# Fitting a nanobody to the helices of a tail assembly chaperone

The surface covered by this nanobody was mostly helical, mixing exposed hydrophobic side chains with arginines, a histidine and a few acidic residues. It belonged to a tail assembly chaperone from Rhodobacterales.

Target sequence: MTKFILADTPRYWWPVVVNMPDTDNPGQFAERTFKVLFEPRDQDAEAAERACVLAILDVEEQLKEDRMSLAAVIKDWDEIVDTDKTPVPFNAAKVDQMLRQPWARVAVWTAYHESMAGGAHLGN

Starting nanobody: EVQLVESGGGQVETGGSLRLSCQASGSTFRIYEEAWFRQRPGKEREFVATIFPVGGFPTYGSSVKGRFTISRDNAKSTVYLQMNSLKPEDTAVYYCYADDNFGISWGQGTQVTVSS

Predicted complex (target, then binder):
């Protein structure tokens, strides 16, 4: 039986479910999945970060800061491939590329919050 | 597309309370964040509070923390802003905001007036 380990900054793999347009079925959405290694911010840091991002009035700058805020808690990924089905390596440029896709950014934020809520999102 | 309709604004005395509502309709299942902003007379629009449909902690602007509470009824796709201990400086048009796969949507706004 595994004991609870009290750690300052735990790291854990979490599934990300992306709901995006289905290129094979026009007008429909499909679910795609990958995995992200999260290292979450503490609660005070999370609140401060979010308040700062949303205070930005310029939409382009706000979205840039939103991507940077989310990228900071992403430490690795798996199961992301390019058009040749080759695994995409994890690096800062590729993370930013992924987060510029609105469906991906929303999915990763949702997964991040789910991972910290312990499944409390179910049923809504 | 997501459409947002605010309600619950009005006039109230200093120290009073109001509850604002924001009903979302359309493709609401892709909303990952909803928020309230306000625009006080002669000022730029400013952040008030935010909430996530899934997990996360609500976050508040410094001028309203401890007095305002944001909450969500996911079944009704409705976000609320409970405003307590209102001050004249809270007088503003309050706007609902949603962010989803398709971008940012704003409501038309609801006026809150706090009299001395």

All structures and binding effects described here were predicted by computer, and none was measured. Residues are numbered sequentially along each chain, without an antibody numbering scheme.

In the starting model, all three binding loops (CDR1, CDR2 and CDR3) and part of the framework touched the target. Binder Glu33 and Asp99 formed salt bridges with target Arg50 and Arg105, respectively, while several binder side chains gathered around target Leu54. A script made each variant from the best design so far, called the template.

## The rim and CDR3

Binding was evaluated for R30I, F52N and F102N together, which were predicted to hurt it. Binder Arg30 had rested on target Phe29, which binder Phe102 also grazed, and binder Phe52 had lain against target Arg50 and His113. The variant could not be placed reliably on the target. Removing two aromatic rings may have cost packing, but no single change could be blamed.

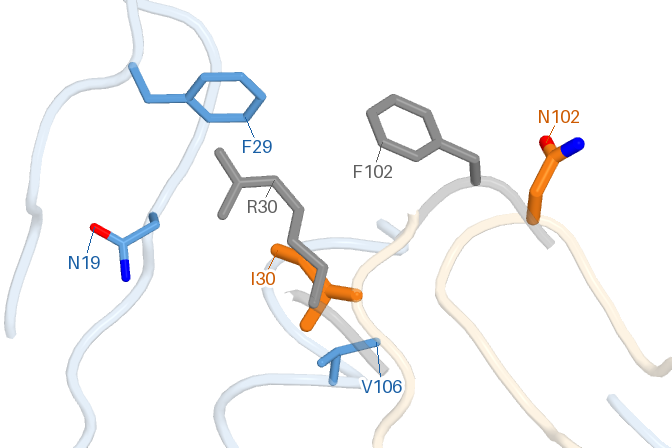
R30I and F102N are shown with old side chains in gray, new ones in orange, and target Asn19, Phe29 and Val106 in blue. Only one of the repeated predictions is pictured each time, with dashes for its possible hydrogen bonds; some don't hold up in repeat predictions, and the text doesn't count them.

The D99S variant seemed, in the model, to bind more strongly than the template, and replaced it. Binder Asp99 in CDR3 gave up its salt bridge to target Arg105, and the serine found no lasting partner. The contacts did not explain the gain.

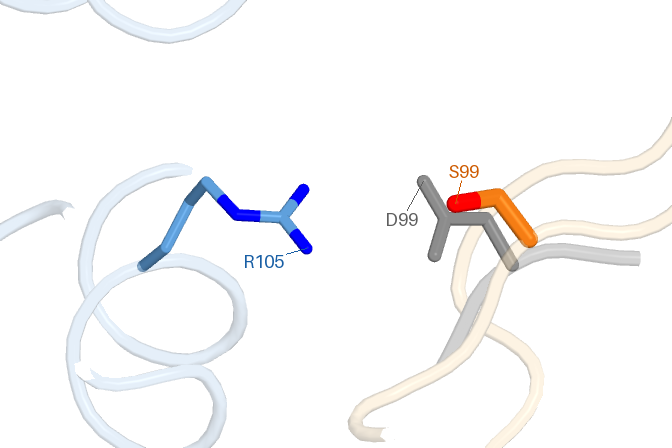
D99S beside target Arg105.

Introducing D100S left the predicted affinity about unchanged, and the template was retained. Aspartate and serine alike only brushed target Arg105 and Val106, suggesting that the charge at this CDR3 position mattered little.

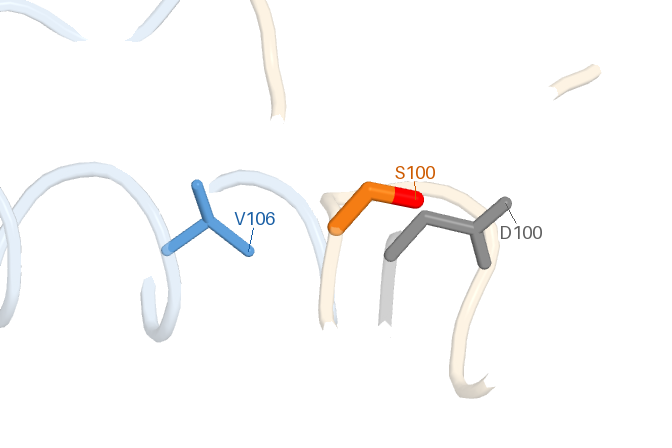
D100S beside target Val106.

## CDR1 and the central helices

With Y32W, T59I and D100S in place, the binder was predicted to bind better, and all three entered the template. Binder Tyr32 had hydrogen-bonded to target Arg105. Tryptophan lost that bond but kept the contacts with target Val106 and Trp109, and its larger ring system also reached Arg50, Asp66 and His113. Binder Ile59 touched target Arg50 as well as Ala47, while Ser100 stayed peripheral. The tryptophan's wider coverage was a plausible contributor, though this variant did not isolate it.

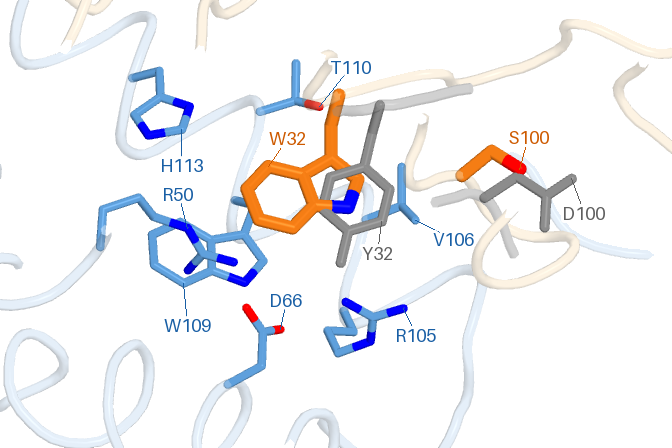
Y32W and D100S with target residues including Arg50, Arg105, Trp109 and His113.

Predicted binding worsened with R30D, which was dropped. Binder Arg30 had lightly touched target Asn19 and Val106, and aspartate grazed only Val106. Such faint contacts explained little, although reversing the charge may have mattered.

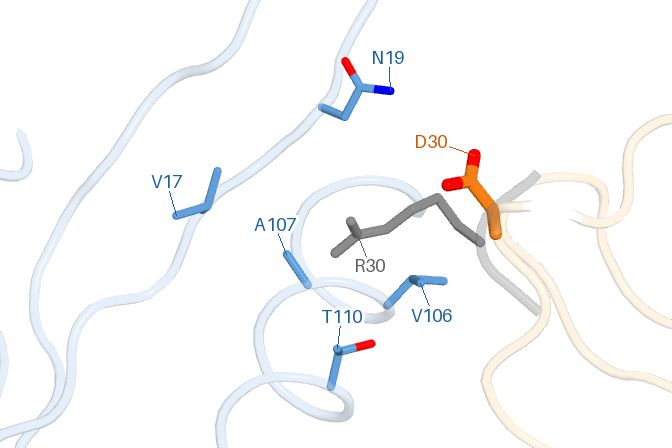
R30D near target Asn19, Val106 and Thr110.

## CDR2 and the patch around target Arg50

When F57Y was evaluated, it hurt computed binding and was not kept. Binder Phe57 had lain against target Gln43 and Glu46, but tyrosine retained only Gln43. The added hydroxyl gained no hydrogen bond to the target and may have made the ring harder to seat.

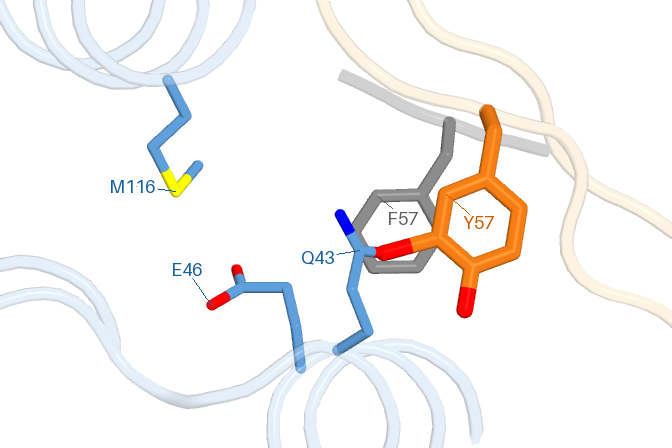
F57Y with target Gln43, Glu46 and Met116.

The F52S variant appeared in the model to bind less strongly than the template and was discarded. Binder Phe52 had covered target Arg50 and His113, whereas serine met Trp109 in a shifted pose. Binder Trp32, Glu33 and Val54 lost contact with target Trp109, Leu54 and Glu114, respectively, and Glu33 approached the like-charged target Asp66. Although binder Pro53 and Phe57 found new contacts, the rearrangement suggested that the ring had helped position the whole nanobody.

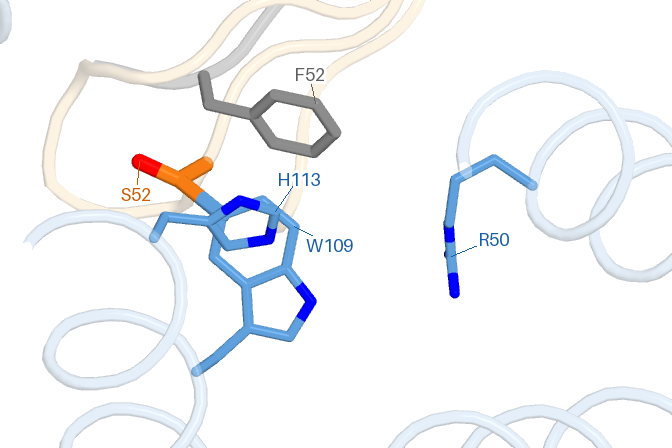
F52S with target Arg50, Trp109 and His113.

Introducing T50L decreased the expected affinity, so the threonine stayed. Binder Thr50 had sat against target Leu54, while leucine leaned on target Arg50 instead. A larger hydrophobic side chain apparently fitted this spot less well, even with a target leucine nearby.

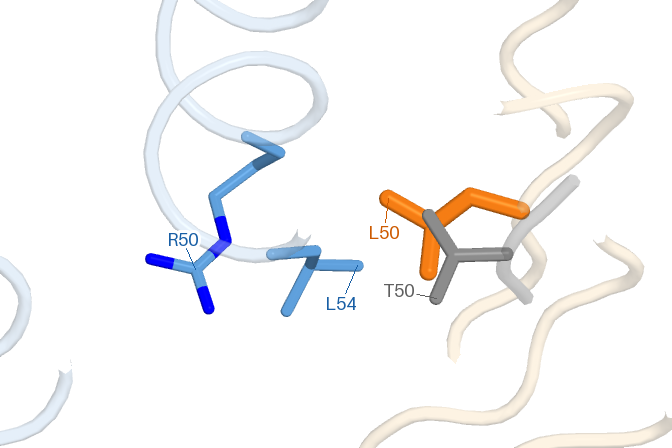
T50L with target Arg50 and Leu54.

With E33Q, F52Y and N101F in place, the binder was predicted to bind worse, and the set was rejected. At binder position 33, the salt bridge to target Arg50 became a hydrogen bond, while contact with Leu54 persisted. Binder Tyr52 kept the ring's packing and added a hydrogen bond to target Arg50, and binder Phe101 settled on target Trp103, which asparagine had only skimmed. Losing the charge pair may have outweighed these additions, but the changes were not tested separately.

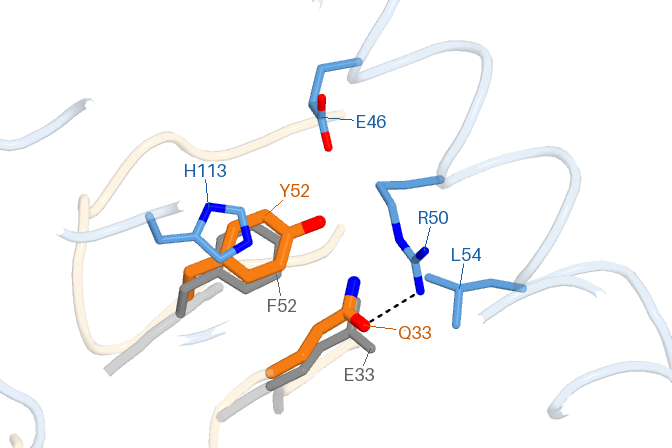
F52Y and E33Q with target Glu46, Arg50, Leu54 and His113.

Modelled binding improved with I59T, and this return to the starting residue was carried forward. Threonine kept the contact with target Ala47 and gave up isoleucine's contact with Arg50. The earlier three-change variant had therefore probably gained despite its isoleucine.

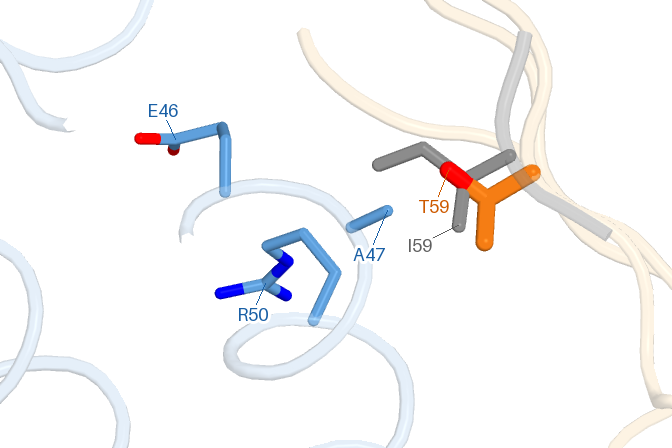
I59T with target Glu46, Ala47 and Arg50.

## The CDR2 glycines near target His113

Evaluation of G56R predicted that it would hurt binding badly, and it was dropped. Binder Gly56 had just reached target His113. Arginine found no stable partner, and binder Trp32 lost its contacts with target Arg50 and His113. A long side chain here may have disturbed how the neighboring loops sat.

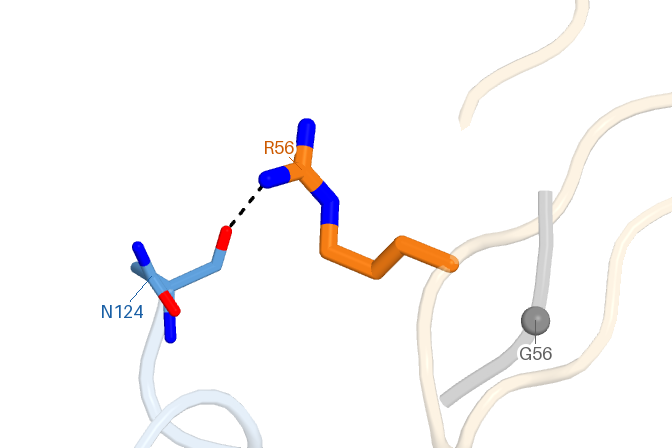
G56R near target Asn124, with the old binder overlaid on the new pose.

In the model, the G55N variant seemed to bind far less strongly than the template, which was kept. Binder Gly55 had grazed target His113, Ala117 and His121. Asparagine hydrogen-bonded to His113, but the nanobody shifted, separating binder Trp32, Glu44 and Val54 from target Arg50, Leu57 and Glu114, respectively. Glycine's small size or backbone freedom was probably worth more than the new bond.

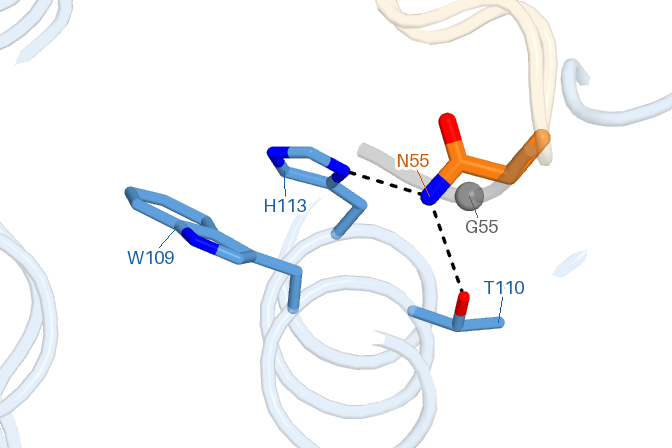
G55N with target Trp109, Thr110 and His113, the old binder overlaid on the new pose.

## Around target Arg105 and Leu54

Introducing T50I, G103D and I104V sharply decreased predicted affinity, and none was retained. In the template, binder Thr50 and Ile104 had rested on target Leu54 and Leu63, with binder Gly103 just touching target Arg105. The variant had no dependable bound arrangement, so the loss could not be traced to a particular change or contact.

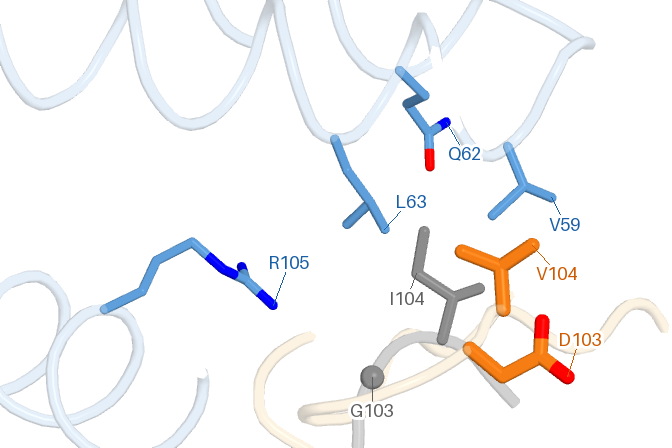
I104V and G103D with target Val59, Gln62, Leu63 and Arg105.

With S99D in place, the binder was expected to bind better, and it became the template. Serine had only brushed target Arg105, and aspartate restored the salt bridge, though close to the like-charged target Asp66. The opposite change had been favored before Trp32 and Ser100 arrived, so the value of this charge seemed to depend on its neighbors.

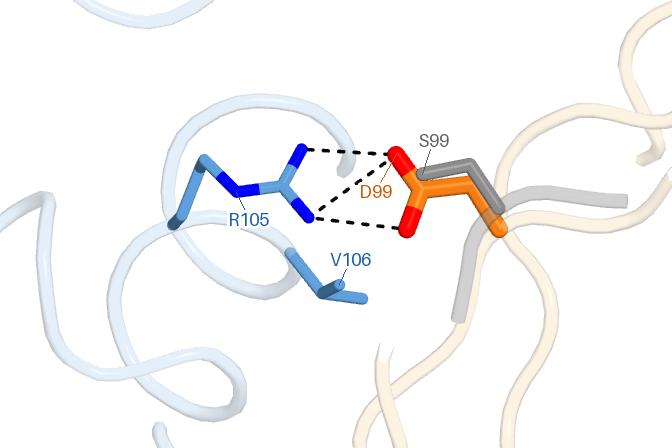
S99D with target Arg105 and Val106.

Predicted binding worsened greatly with E33D, so glutamate stayed. Binder Asp33 still formed a salt bridge with target Arg50 but no longer touched Leu54. Glutamate's extra methylene probably let it pair with the arginine and pack against the leucine at once.

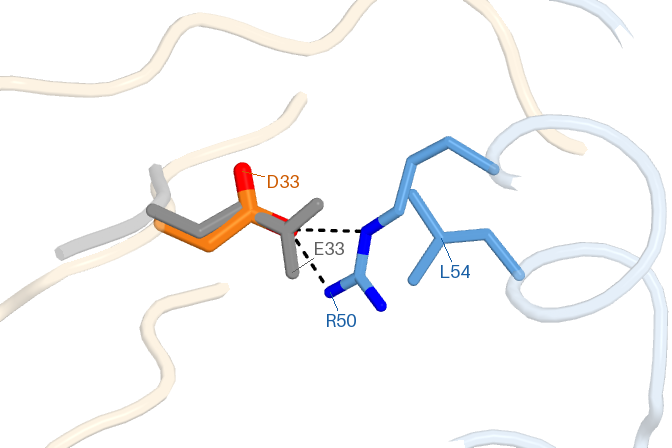
E33D with target Arg50 and Leu54.

Binding was evaluated for T50N, which helped in the prediction and joined the template. Asparagine lay against target Leu54 as threonine had, while binder Phe47 lost its contact with target Ala51. A compact polar residue seemed to suit this position, but the contacts offered no clear reason for the gain.

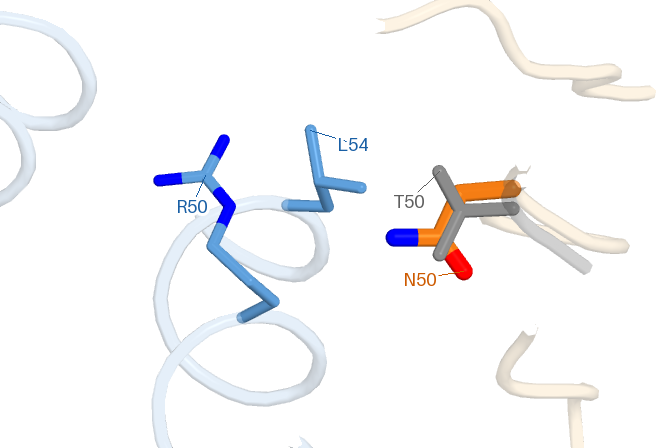
T50N with target Arg50 and Leu54.

## Along the helix bearing target Trp109 and His113

The W32L variant appeared to bind far less strongly than the template in the model and was rejected. Leucine kept the contacts with target Val106 and Trp109 but did not reach Arg50 or His113. Elsewhere, binder Arg30 gained contact with target Val106 and binder Phe52 with target Arg50, while binder Phe102 left target Phe29. Hydrophobicity alone apparently could not replace tryptophan's broad, flat ring.

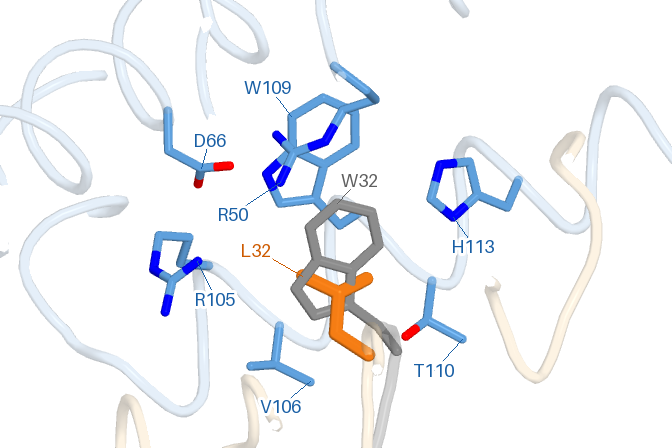
W32L with target residues including Arg50, Val106, Trp109 and His113.

Introducing G55E decreased the computed affinity, and glycine was kept. Where binder Gly55 had skimmed target His113 and Ala117, glutamate both packed against His113 and hydrogen-bonded to it. As with asparagine, the added bond may not have repaid the cost of fitting a side chain into this loop.

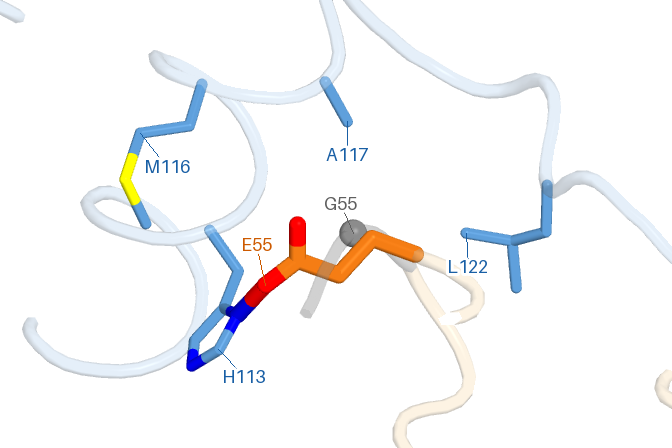
G55E with target His113, Met116, Ala117 and Leu122.

## What this surface wants from a binder

The best design carried Y32W, T50N and D100S. It had a confidently modelled interface and was predicted to bind far better than the starting nanobody.

Final sequence: EVQLVESGGGQVETGGSLRLSCQASGSTFRIWEEAWFRQRPGKEREFVANIFPVGGFPTYGSSVKGRFTISRDNAKSTVYLQMNSLKPEDTAVYYCYADSNFGISWGQGTQVTVSS

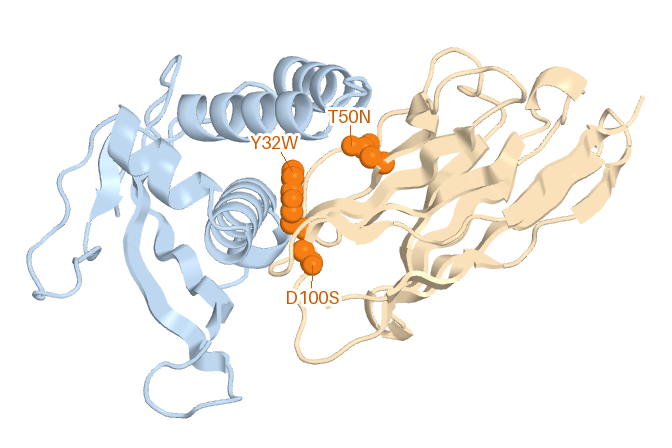
The whole final complex, with the target in pale blue, the binder in pale orange and the side chains that differ from the start as orange spheres.

The predictions favored a broad aromatic at binder position 32, where tryptophan spanned target Arg50, Val106, Trp109 and His113. Next to it they favored Glu33, with the charge to pair with target Arg50 and the length to touch Leu54. That leucine was also surrounded by binder Phe37, Phe47, Asn50 and Tyr97.

In CDR2, the models preferred phenylalanine at 52 and 57, compact polar residues at 50 and 59, and glycine at 55 and 56. In the final design this loop hydrogen-bonded to target His113 through the backbone of Val54 and Gly56. In CDR3, an aspartate at 99 facing target Arg105 was favored once Trp32 and Ser100 were present, while position 100 tolerated either serine or aspartate when tested alone.

The predictions argued against shrinking binder residues 32, 33 or 52, replacing the CDR2 glycines, putting aspartate at 30, or placing larger hydrophobic side chains at 50 or 59. They generally favored preserving the packing around target Arg50, Leu54 and His113 over adding a side-chain hydrogen bond.